# Substitutions in a nanobody designed against PilT

The target was the twitching motility protein PilT from Clostridia.

Target sequence: MVKLISGKMGSGKTKRIIQLANEAMEKSAGHVVFIDDDKRHMYDLKHDLRFISMADYPVTSISEFLGFVCGVISNDYDIEHIFIDGLCKVMDCKVTQTPEFVSKLEEISKRYDISFIATISCDELPSELDGYLI

Starting nanobody, numbered sequentially along its chain: QVQLVESGGGLVQAGGSLRLSCAASGYIFSIDLYGWYRQAPGKERELVAGIDTSNGKTYYADSVKGRFTISRDNAKNTVYLQMNSLKPEDTAVYYCAALQARRRISHYWGQGTQVTVSS

Backbone model:
């Protein structure tokens, strides 16, 4: 499944997604991946969680980020959960472009049995995404 | 593996200063972050200050901003915590930490050094 956490900057989205990732590490038999733009959240994440800083890679578009995610999955068939903090920032895109990406994540989620949770900083979420909100 | 050895703790009067040192050795070139944590009796271990090895960016807990400064000497592979204007509330065991995520997040810890601030 795919789920989203939305809200304005500073609304507690990052704290919430970190808590969910740490809980998944406790409960999951498979692997957990956390994707972020900034390394500082490593201080708050559990040992043995796979952390990926997008600042280390030249990914600047939705299509490049989708390819990156598929590469992560293809190298580790034991992944159960992927957490993405700051979806628009890691893709370098506008909020209005996110419905297309979320549609692609749904296809990947169903095909590979991977749970996705992402944060989106915005004042107003595209209405197409309301059904993914948690 | 990464080994961390802290030094510089001790007893100091309120208002005083201490400088903690953390010497890092082993596979240190892949370390993403260094941090200083502290743990007072009966409390959870908390991040006090952090430094990013790639760009030198620093982070501080609100309780120590303006009083504590983290720094790094790359030639000596040593991380420092300069603690000024110390308060009795700063009394704790201070731990150096190294974090790397080349594959998965690994936390490496020193043994800790006691800092005691008397009123």
């Amino acid at each position: 499944m795919v789920k989203l956490i939305s809200g304005k900057m500073g609304s507690g989205k990052t704290k919430r997604i970190i808590q969910l990732a740490n809980e998944a590490m406790e409960k999951s038999a498979g692997h957990v991946v956390f994707i972020d733009d900034d390394k500082r959240h490593m201080y708050d994440l559990k040992h043995d969680l796979r952390f990926i800083s997008m600042a280390d890679y030249p990914v600047t578009s939705i299509s490049e980020f989708l390819g990156f995610v598929c590469g992560v999955i293809s190298n580790d068939y034991d992944i159960e959960h992927i957490f993405i903090d700051g979806l628009c920032k890691v893709m370098d895109c506008k909020v209005t472009q996110t419905p297309e990406f979320v549609s692609k994540l749904e296809e990947i989620s169903k095909r590979y049995d991977i749970s996705f949770i992402a944060t989106i900083s915005c004042d107003e979420l595209p209405s197409e995404l309301d059904g993914y909100l948690i | 593996q990464v080994q961390l050895v802290e030094s510089g703790g001790g007893l100091v009067q309120a208002g005083g200063s201490l400088r903690l040192s953390c010497a890092a050795s082993g596979y240190i070139f892949s370390i993403d972050l260094y941090g200083w944590y502290r743990q007072a009796p009966g409390k959870e271990r908390e991040l006090v200050a952090g430094i990013d090895t790639s760009n030198g960016k620093t982070y501080y807990a609100d309780s120590v901003k303006g009083r504590f400064t983290i720094s790094r000497d790359n030639a000596k592979n040593t991380v420092y915590l300069q603690m000024n204007s110390l308060k009795p509330e700063d009394t704790a065991v201070y731990y150096c930490a190294a974090l790397q995520a080349r594959r998965r997040i690994s936390h490496y810890w020193g043994q800790g050094t006691q800092v005691t601030v008397s009123s």

All structures and effects on binding described here came from computation rather than measurement.

## 1. Leu33Tyr + Tyr34Leu

The variant carrying Leu33Tyr + Tyr34Leu in CDR1 ranked far worse than the starting sequence. Nanobody Leu33 had rested against target Lys39, Met42 and Tyr43, while the backbone of Tyr34 hydrogen-bonded to that same target tyrosine. The variant could not be placed reliably on PilT. A bulky ring may have fitted poorly in the leucine's space, but either substitution could have been responsible.

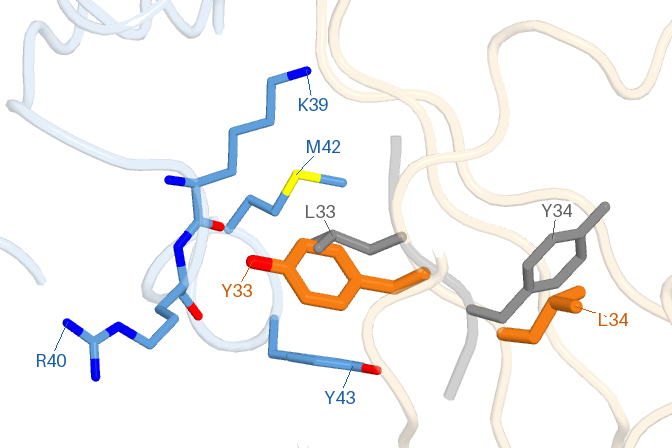
Leu33Tyr + Tyr34Leu, with old side chains in gray, new ones in orange, and target Lys39, Arg40, Met42 and Tyr43 in blue. These views use one predicted model apiece and draw its polar contacts as dashes; the text counts only contacts that most of the models share.

## 2. Ile51Val + Asp52Gln

Ile51Val + Asp52Gln, in CDR2, left the ranking about the same. Valine preserved the hydrogen bond from position 51 to target Tyr43, as expected for a bond made by the backbone. Gln52 lay against target Lys39, which the aspartate had only grazed.

In CDR3, Arg103 gained a backbone hydrogen bond with target Phe51 but approached the like charge of target Arg50. Its neighbor Arg104 traded contact with target His31 for a salt bridge to Asp48. These changes may have offset one another, and the starting sequence remained the parent.

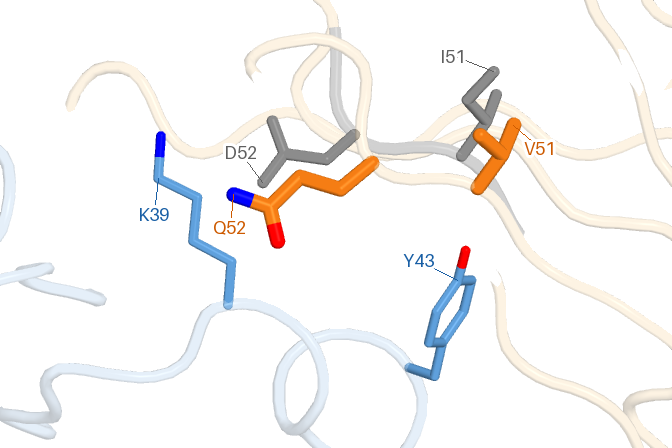
Ile51Val + Asp52Gln beside target Lys39 and Tyr43.

## 3. Arg104Gly + His107Tyr

With Arg104Gly + His107Tyr in CDR3, the nanobody was predicted to bind better. His107 had leaned on target Lys46 and His47. Tyrosine kept the His47 contact and added hydrogen bonds to the target backbone at Met42, Tyr43 and Leu45, which its longer, hydroxyl-tipped side chain was suited to reach.

Glycine gave up the contacts of Arg104 with target His31 and Asp76, the latter a salt bridge, and only brushed the stretch from Asp48 to Arg50. Framework Tyr37 also lost its hydrogen bond to the backbone of target Tyr43. The new tyrosine plausibly outweighed these losses, although glycine's flexibility may also have helped. This variant became the parent sequence.

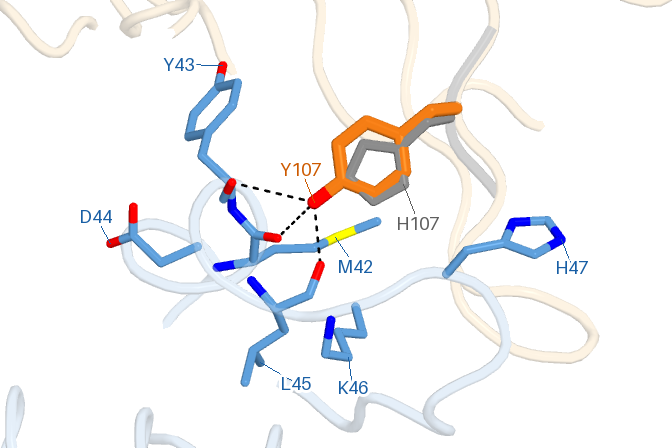
His107Tyr with the target segment from Met42 to His47.

## 4. Phe29Ser + Ala101Ser

The Phe29Ser + Ala101Ser variant ranked about level with the parent sequence and was not kept. Neither residue at CDR1 position 29 made lasting contact with PilT. In CDR3, Ser101 sat against target Met42 just as alanine had, so its added hydroxyl brought no evident advantage.

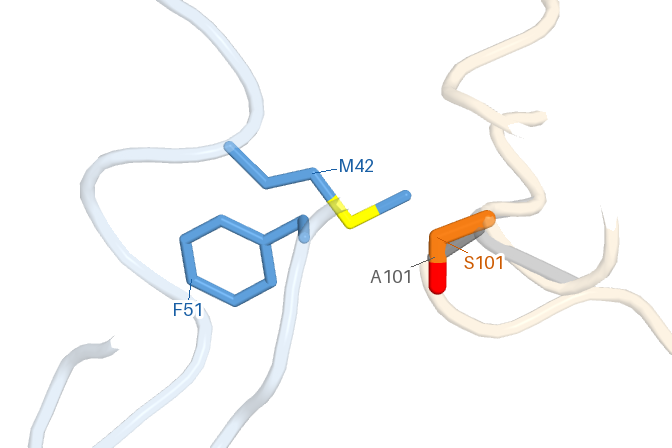
Ala101Ser near target Met42 and Phe51.

## 5. Leu33Asp + Tyr59Asp

Leu33Asp + Tyr59Asp was predicted to bind far worse, and no dependable binding geometry emerged. In the parent sequence, Leu33 touched target Lys39, Met42 and Tyr43, and CDR2 Tyr59 covered target Arg40 and Tyr43. Aspartate might seem a natural partner for the lysine and arginine. However, it is short and costly to bury, and it probably could not replace the nonpolar surface that had met the methionine and tyrosine.

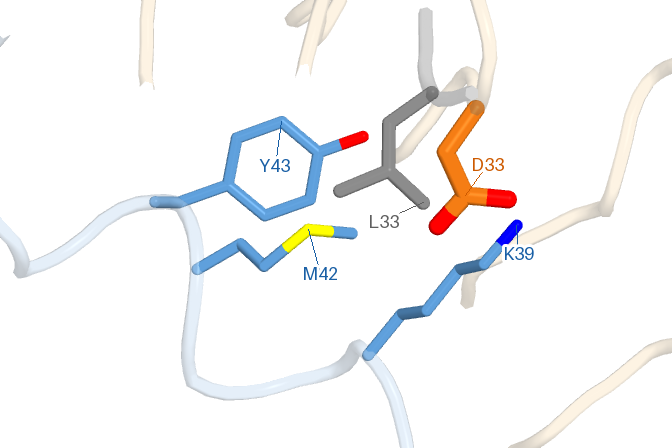
Leu33Asp with target Lys39, Met42 and Tyr43.

## 6. Tyr34Gly + Gly50Leu

Combining Tyr34Gly + Gly50Leu gave a variant that ranked far worse. The backbone of nanobody Tyr34 had bonded to target Tyr43, with CDR2 Gly50 just at the edge of that target residue. The variant's placement was too uncertain to define new contacts. Removing the ring at position 34 may have loosened the local structure, while leucine at position 50 may have crowded the space around the target tyrosine.

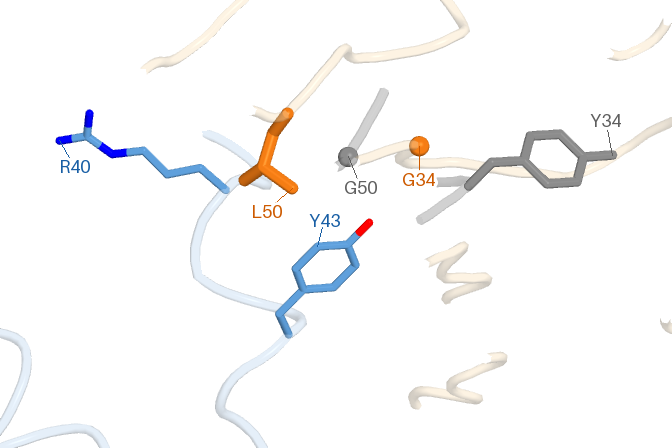
Tyr34Gly + Gly50Leu beside target Arg40 and Tyr43.

## 7. Asp52Tyr + Tyr107Trp

Asp52Tyr + Tyr107Trp ranked far worse than the parent sequence and yielded no trustworthy model of the complex. In this parent, nanobody Asp52 formed a salt bridge with target Lys39, which a neutral tyrosine could not reproduce. Tryptophan at position 107 was larger than tyrosine and lacked its hydroxyl, so it may have disrupted the hydrogen bonds to the target backbone. The two effects could not be separated.

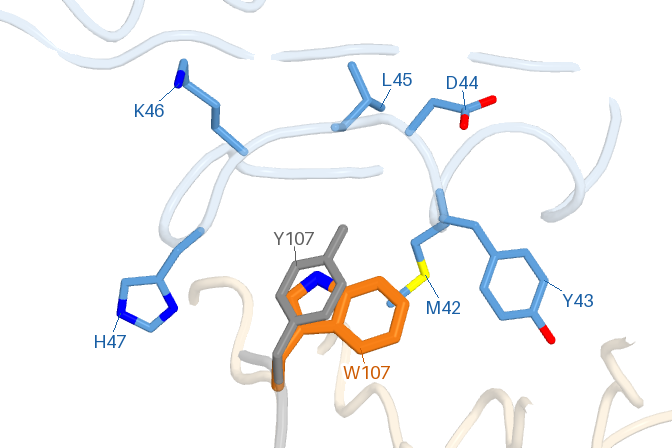
Tyr107Trp, with the variant overlaid on the earlier design's pose, beside target Met42 through His47.

## 8. Ile105Thr + Tyr107Ala

The nanobody was predicted to bind worse with Ile105Thr + Tyr107Ala. Its Ile105 side chain had nestled among target Met42, Leu45, Leu49 and Phe51, while its backbone bonded to His47 and paired with the main chain of Asp48 and Leu49. Neither Thr105 nor Ala107 held a persistent contact with PilT.

Nanobody Asp32 also lost touch with target Met42, and the return of the bond from framework Tyr37 to target Tyr43 did not compensate. The larger side chains had probably helped hold CDR3 where its backbone could pair with the target strand.

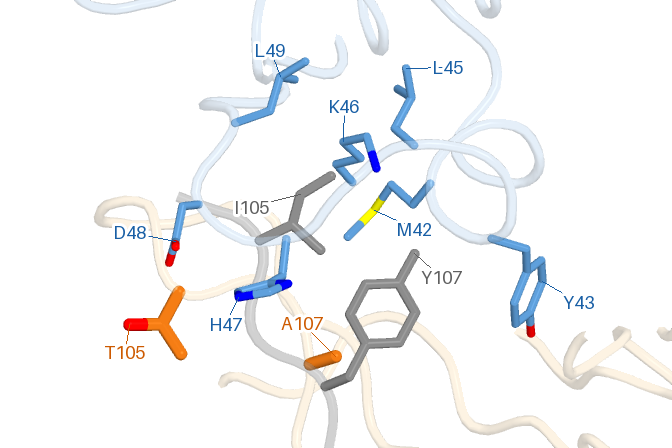
Ile105Thr + Tyr107Ala with target Met42, Tyr43 and Leu45 through Leu49.

## 9. Asp32Trp + Leu33Thr

A far worse ranking followed from Asp32Trp + Leu33Thr, and the nanobody's position on PilT became uncertain. In CDR1, Asp32 had contacted target Met42 and formed a salt bridge with Lys39. Tryptophan removed that charge and added bulk, while threonine offered less nonpolar surface than Leu33. Every replacement of Leu33 so far had fared badly, suggesting a need for leucine, though each came with another substitution.

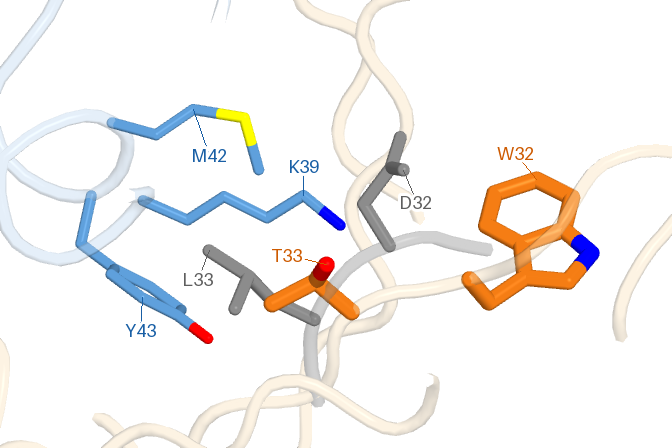
Asp32Trp + Leu33Thr near target Lys39, Met42 and Tyr43.

## 10. Tyr34Phe + Gly50Asp

The Tyr34Phe + Gly50Asp variant was predicted to bind far worse. Both nanobody positions had bordered target Tyr43, but no credible arrangement was found after the change. Phenylalanine kept the ring at position 34 and could in principle make the same backbone hydrogen bond. The likelier cause was therefore the charged side chain introduced at position 50, although a role for the lost hydroxyl could not be excluded.

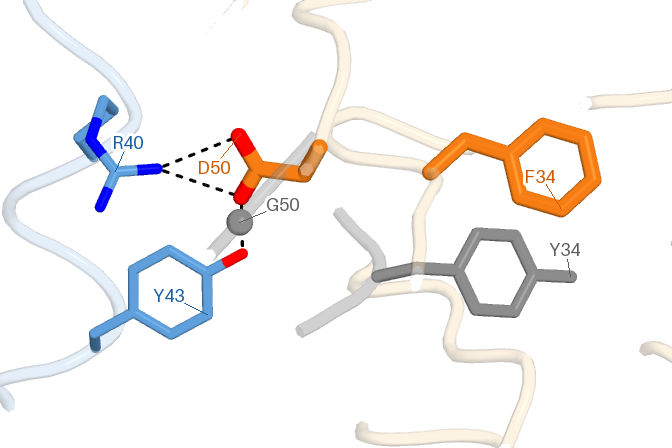
Tyr34Phe + Gly50Asp with target Arg40 and Tyr43.

## 11. Gly50Ala + Asp52Ser

Gly50Ala + Asp52Ser ranked far worse, with no well-defined bound position. Alanine added only a methyl group near target Tyr43, and serine removed the charge that had paired with target Lys39. Either nanobody position 50 had almost no room to spare, or the salt bridge mattered in this parent sequence, or perhaps both.

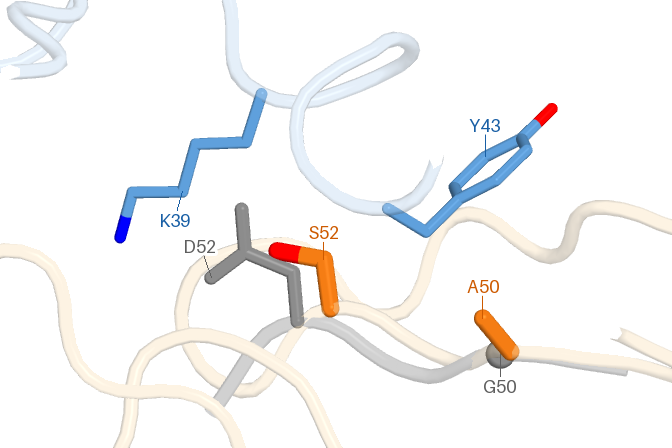
Gly50Ala + Asp52Ser beside target Lys39 and Tyr43.

## 12. Asp32Thr + Ile105Leu

With Asp32Thr + Ile105Leu, the variant ranked worse than the parent sequence. Nanobody Thr32 only skimmed target Lys39, losing both the salt bridge and the contact with Met42. Leu105 kept the backbone hydrogen bonds and still met target Met42 and Leu45, but no longer rested against Leu49 or Phe51. Framework Tyr37 regained its bond to target Tyr43.

Leucine and isoleucine differ only in branching, so shape may have mattered at position 105, although the lost charge was an equally plausible cause.

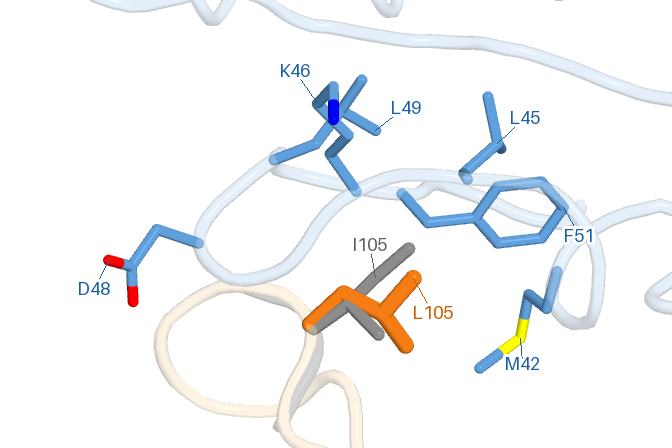
Ile105Leu among target Met42, Leu45, Leu49 and Phe51.

## 13. Ala101Asn + Ser106Thr

Ala101Asn + Ser106Thr, in CDR3, was predicted to bind far better. Asn101 preserved alanine's contact with target Met42 and added a hydrogen bond to the backbone of target Phe51. Its amide extended farther than a serine hydroxyl, which may explain why Ser101 had made no such bond in variant 4. Thr106, with its extra methyl group, settled against target His47, which Ser106 had scarcely reached.

Elsewhere in the nanobody, Tyr37 recovered its hydrogen bond to the backbone of target Tyr43, while Asp32 ceased to lie against target Lys39 and Met42. Neither substitution could be credited alone, and both were carried into the new parent sequence.

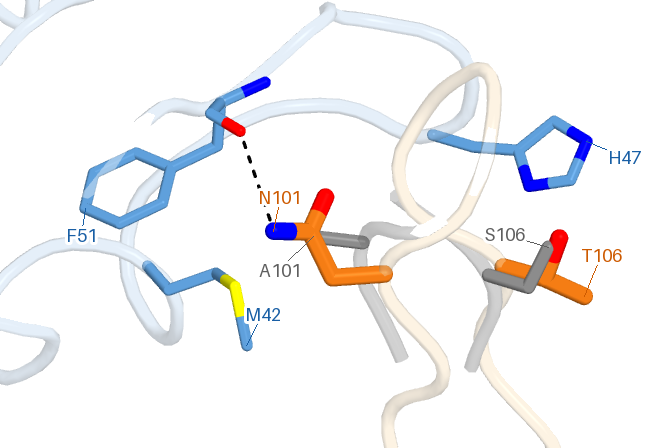
Ala101Asn + Ser106Thr with target Met42, His47 and Phe51.

## 14. Asp52Tyr + Arg103Lys

Against the updated parent sequence, Asp52Tyr + Arg103Lys ranked worse. Nanobody Tyr52 leaned on target Lys39 and hydrogen-bonded to Asp38 and the backbone of Arg40, but the salt bridge to Lys39 was gone. CDR3 position 103 stayed positively charged and only marginally in touch with target Arg50. The result suggested that the charge pair at position 52 was worth more here than the tyrosine's new contacts, though Lys103 could have contributed.

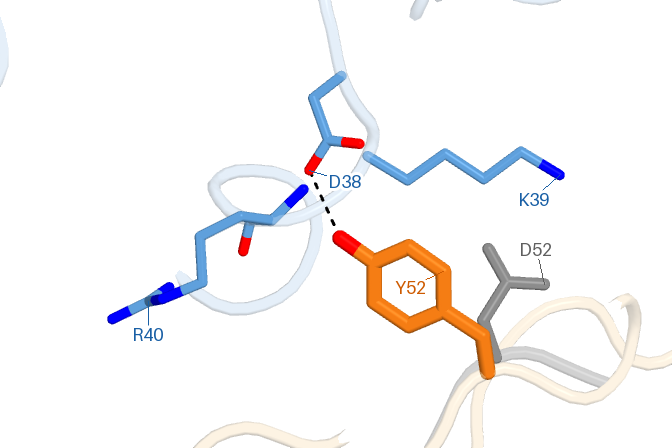
Asp52Tyr beside target Asp38, Lys39 and Arg40.

## 15. Tyr59Ser + Ile105Leu

The Tyr59Ser + Ile105Leu variant was predicted to bind far worse. The ring of nanobody Tyr59 had spanned target Arg40 and Tyr43, which the small serine hardly reached. Nearby Lys57 in CDR2 also lost its salt bridge to target Asp38. This time Leu105 retained all the contacts of isoleucine, including that with target Phe51, so the missing ring at position 59 was the more probable cause.

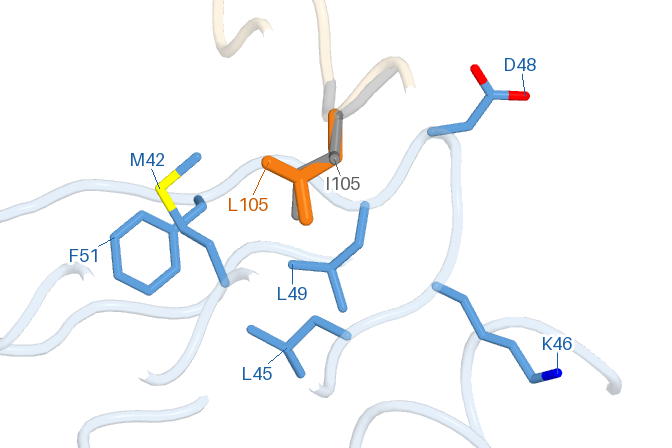
Ile105Leu with target Met42, Leu45, Asp48, Leu49 and Phe51.

## 16. Tyr34Trp + Gly50Arg

Introducing Tyr34Trp + Gly50Arg made the nanobody rank far worse, and its orientation on PilT could not be established. Both substitutions added bulk around target Tyr43, where Tyr34 had supplied a backbone hydrogen bond and Gly50 only a glancing contact. Alanine, leucine, aspartate and arginine at position 50 had now all accompanied large losses. Crowding would explain them all, although none was tested alone.

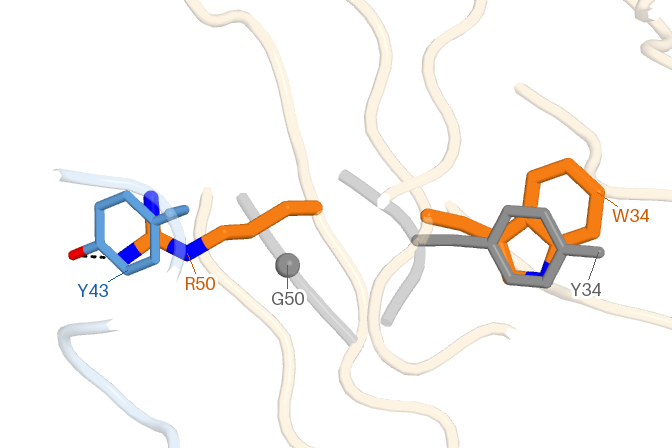
Tyr34Trp + Gly50Arg near target Tyr43.

## 17. Arg103His + Thr106Ser

Arg103His + Thr106Ser was predicted to bind about as well as the parent sequence, which was retained. Nanobody His103 lost the arginine's faint contact with target Arg50, and Ser106 again only brushed target His47. Because restoring serine had little apparent cost, the large gain in variant 13 probably came mainly from Asn101, provided that His103 was not masking a loss.

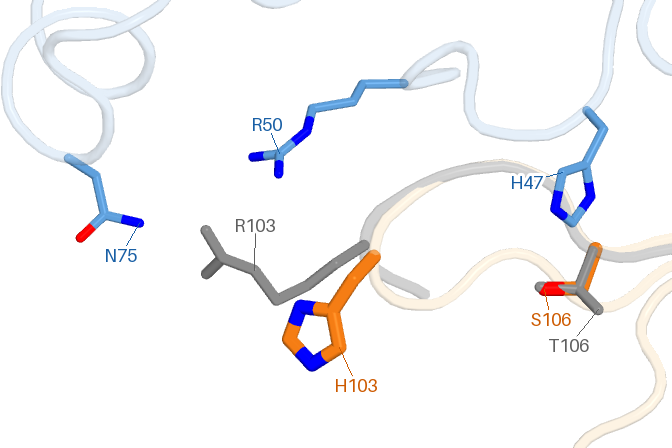
Arg103His + Thr106Ser with target His47, Arg50 and Asn75.

## The final design and what PilT favored

The best design was variant 13, which carried Ala101Asn + Arg104Gly + Ser106Thr + His107Tyr, all in CDR3. It ranked far better than the starting nanobody, and its interface was predicted with confidence.

Final sequence: QVQLVESGGGLVQAGGSLRLSCAASGYIFSIDLYGWYRQAPGKERELVAGIDTSNGKTYYADSVKGRFTISRDNAKNTVYLQMNSLKPEDTAVYYCAALQNRRGITYYWGQGTQVTVSS

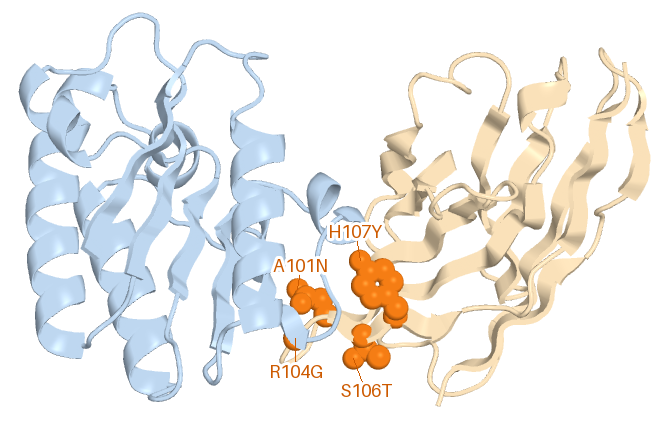
The whole final complex, with the target in pale blue, the nanobody in pale orange and the side chains that differ from the start as orange spheres.

The predictions favored a binder that surrounded target Tyr43 and neighboring Met42 with nonpolar and aromatic side chains. Nanobody Leu33, Tyr37, Leu47, Tyr59 and Leu99 supplied this surface, supported by backbone hydrogen bonds from Tyr34 and Ile51, while Gly50 appeared to leave necessary room. Alongside, acidic Asp52 and basic Lys57 complemented target Lys39 and Asp38, respectively.

In CDR3, the predictions favored isoleucine at position 105, against target Met42, Leu45 and Phe51, flanked by side chains able to hydrogen-bond to the target backbone: asparagine at 101 and tyrosine at 107. Nanobody positions 29, 103 and 106 appeared more tolerant, and position 104 did not require arginine.

As far as paired substitutions could show, the predictions argued against replacing Leu33, adding any side chain at Gly50, removing the rings of Tyr59 or Tyr107, or giving up the charge of Asp52 once it had paired with target Lys39.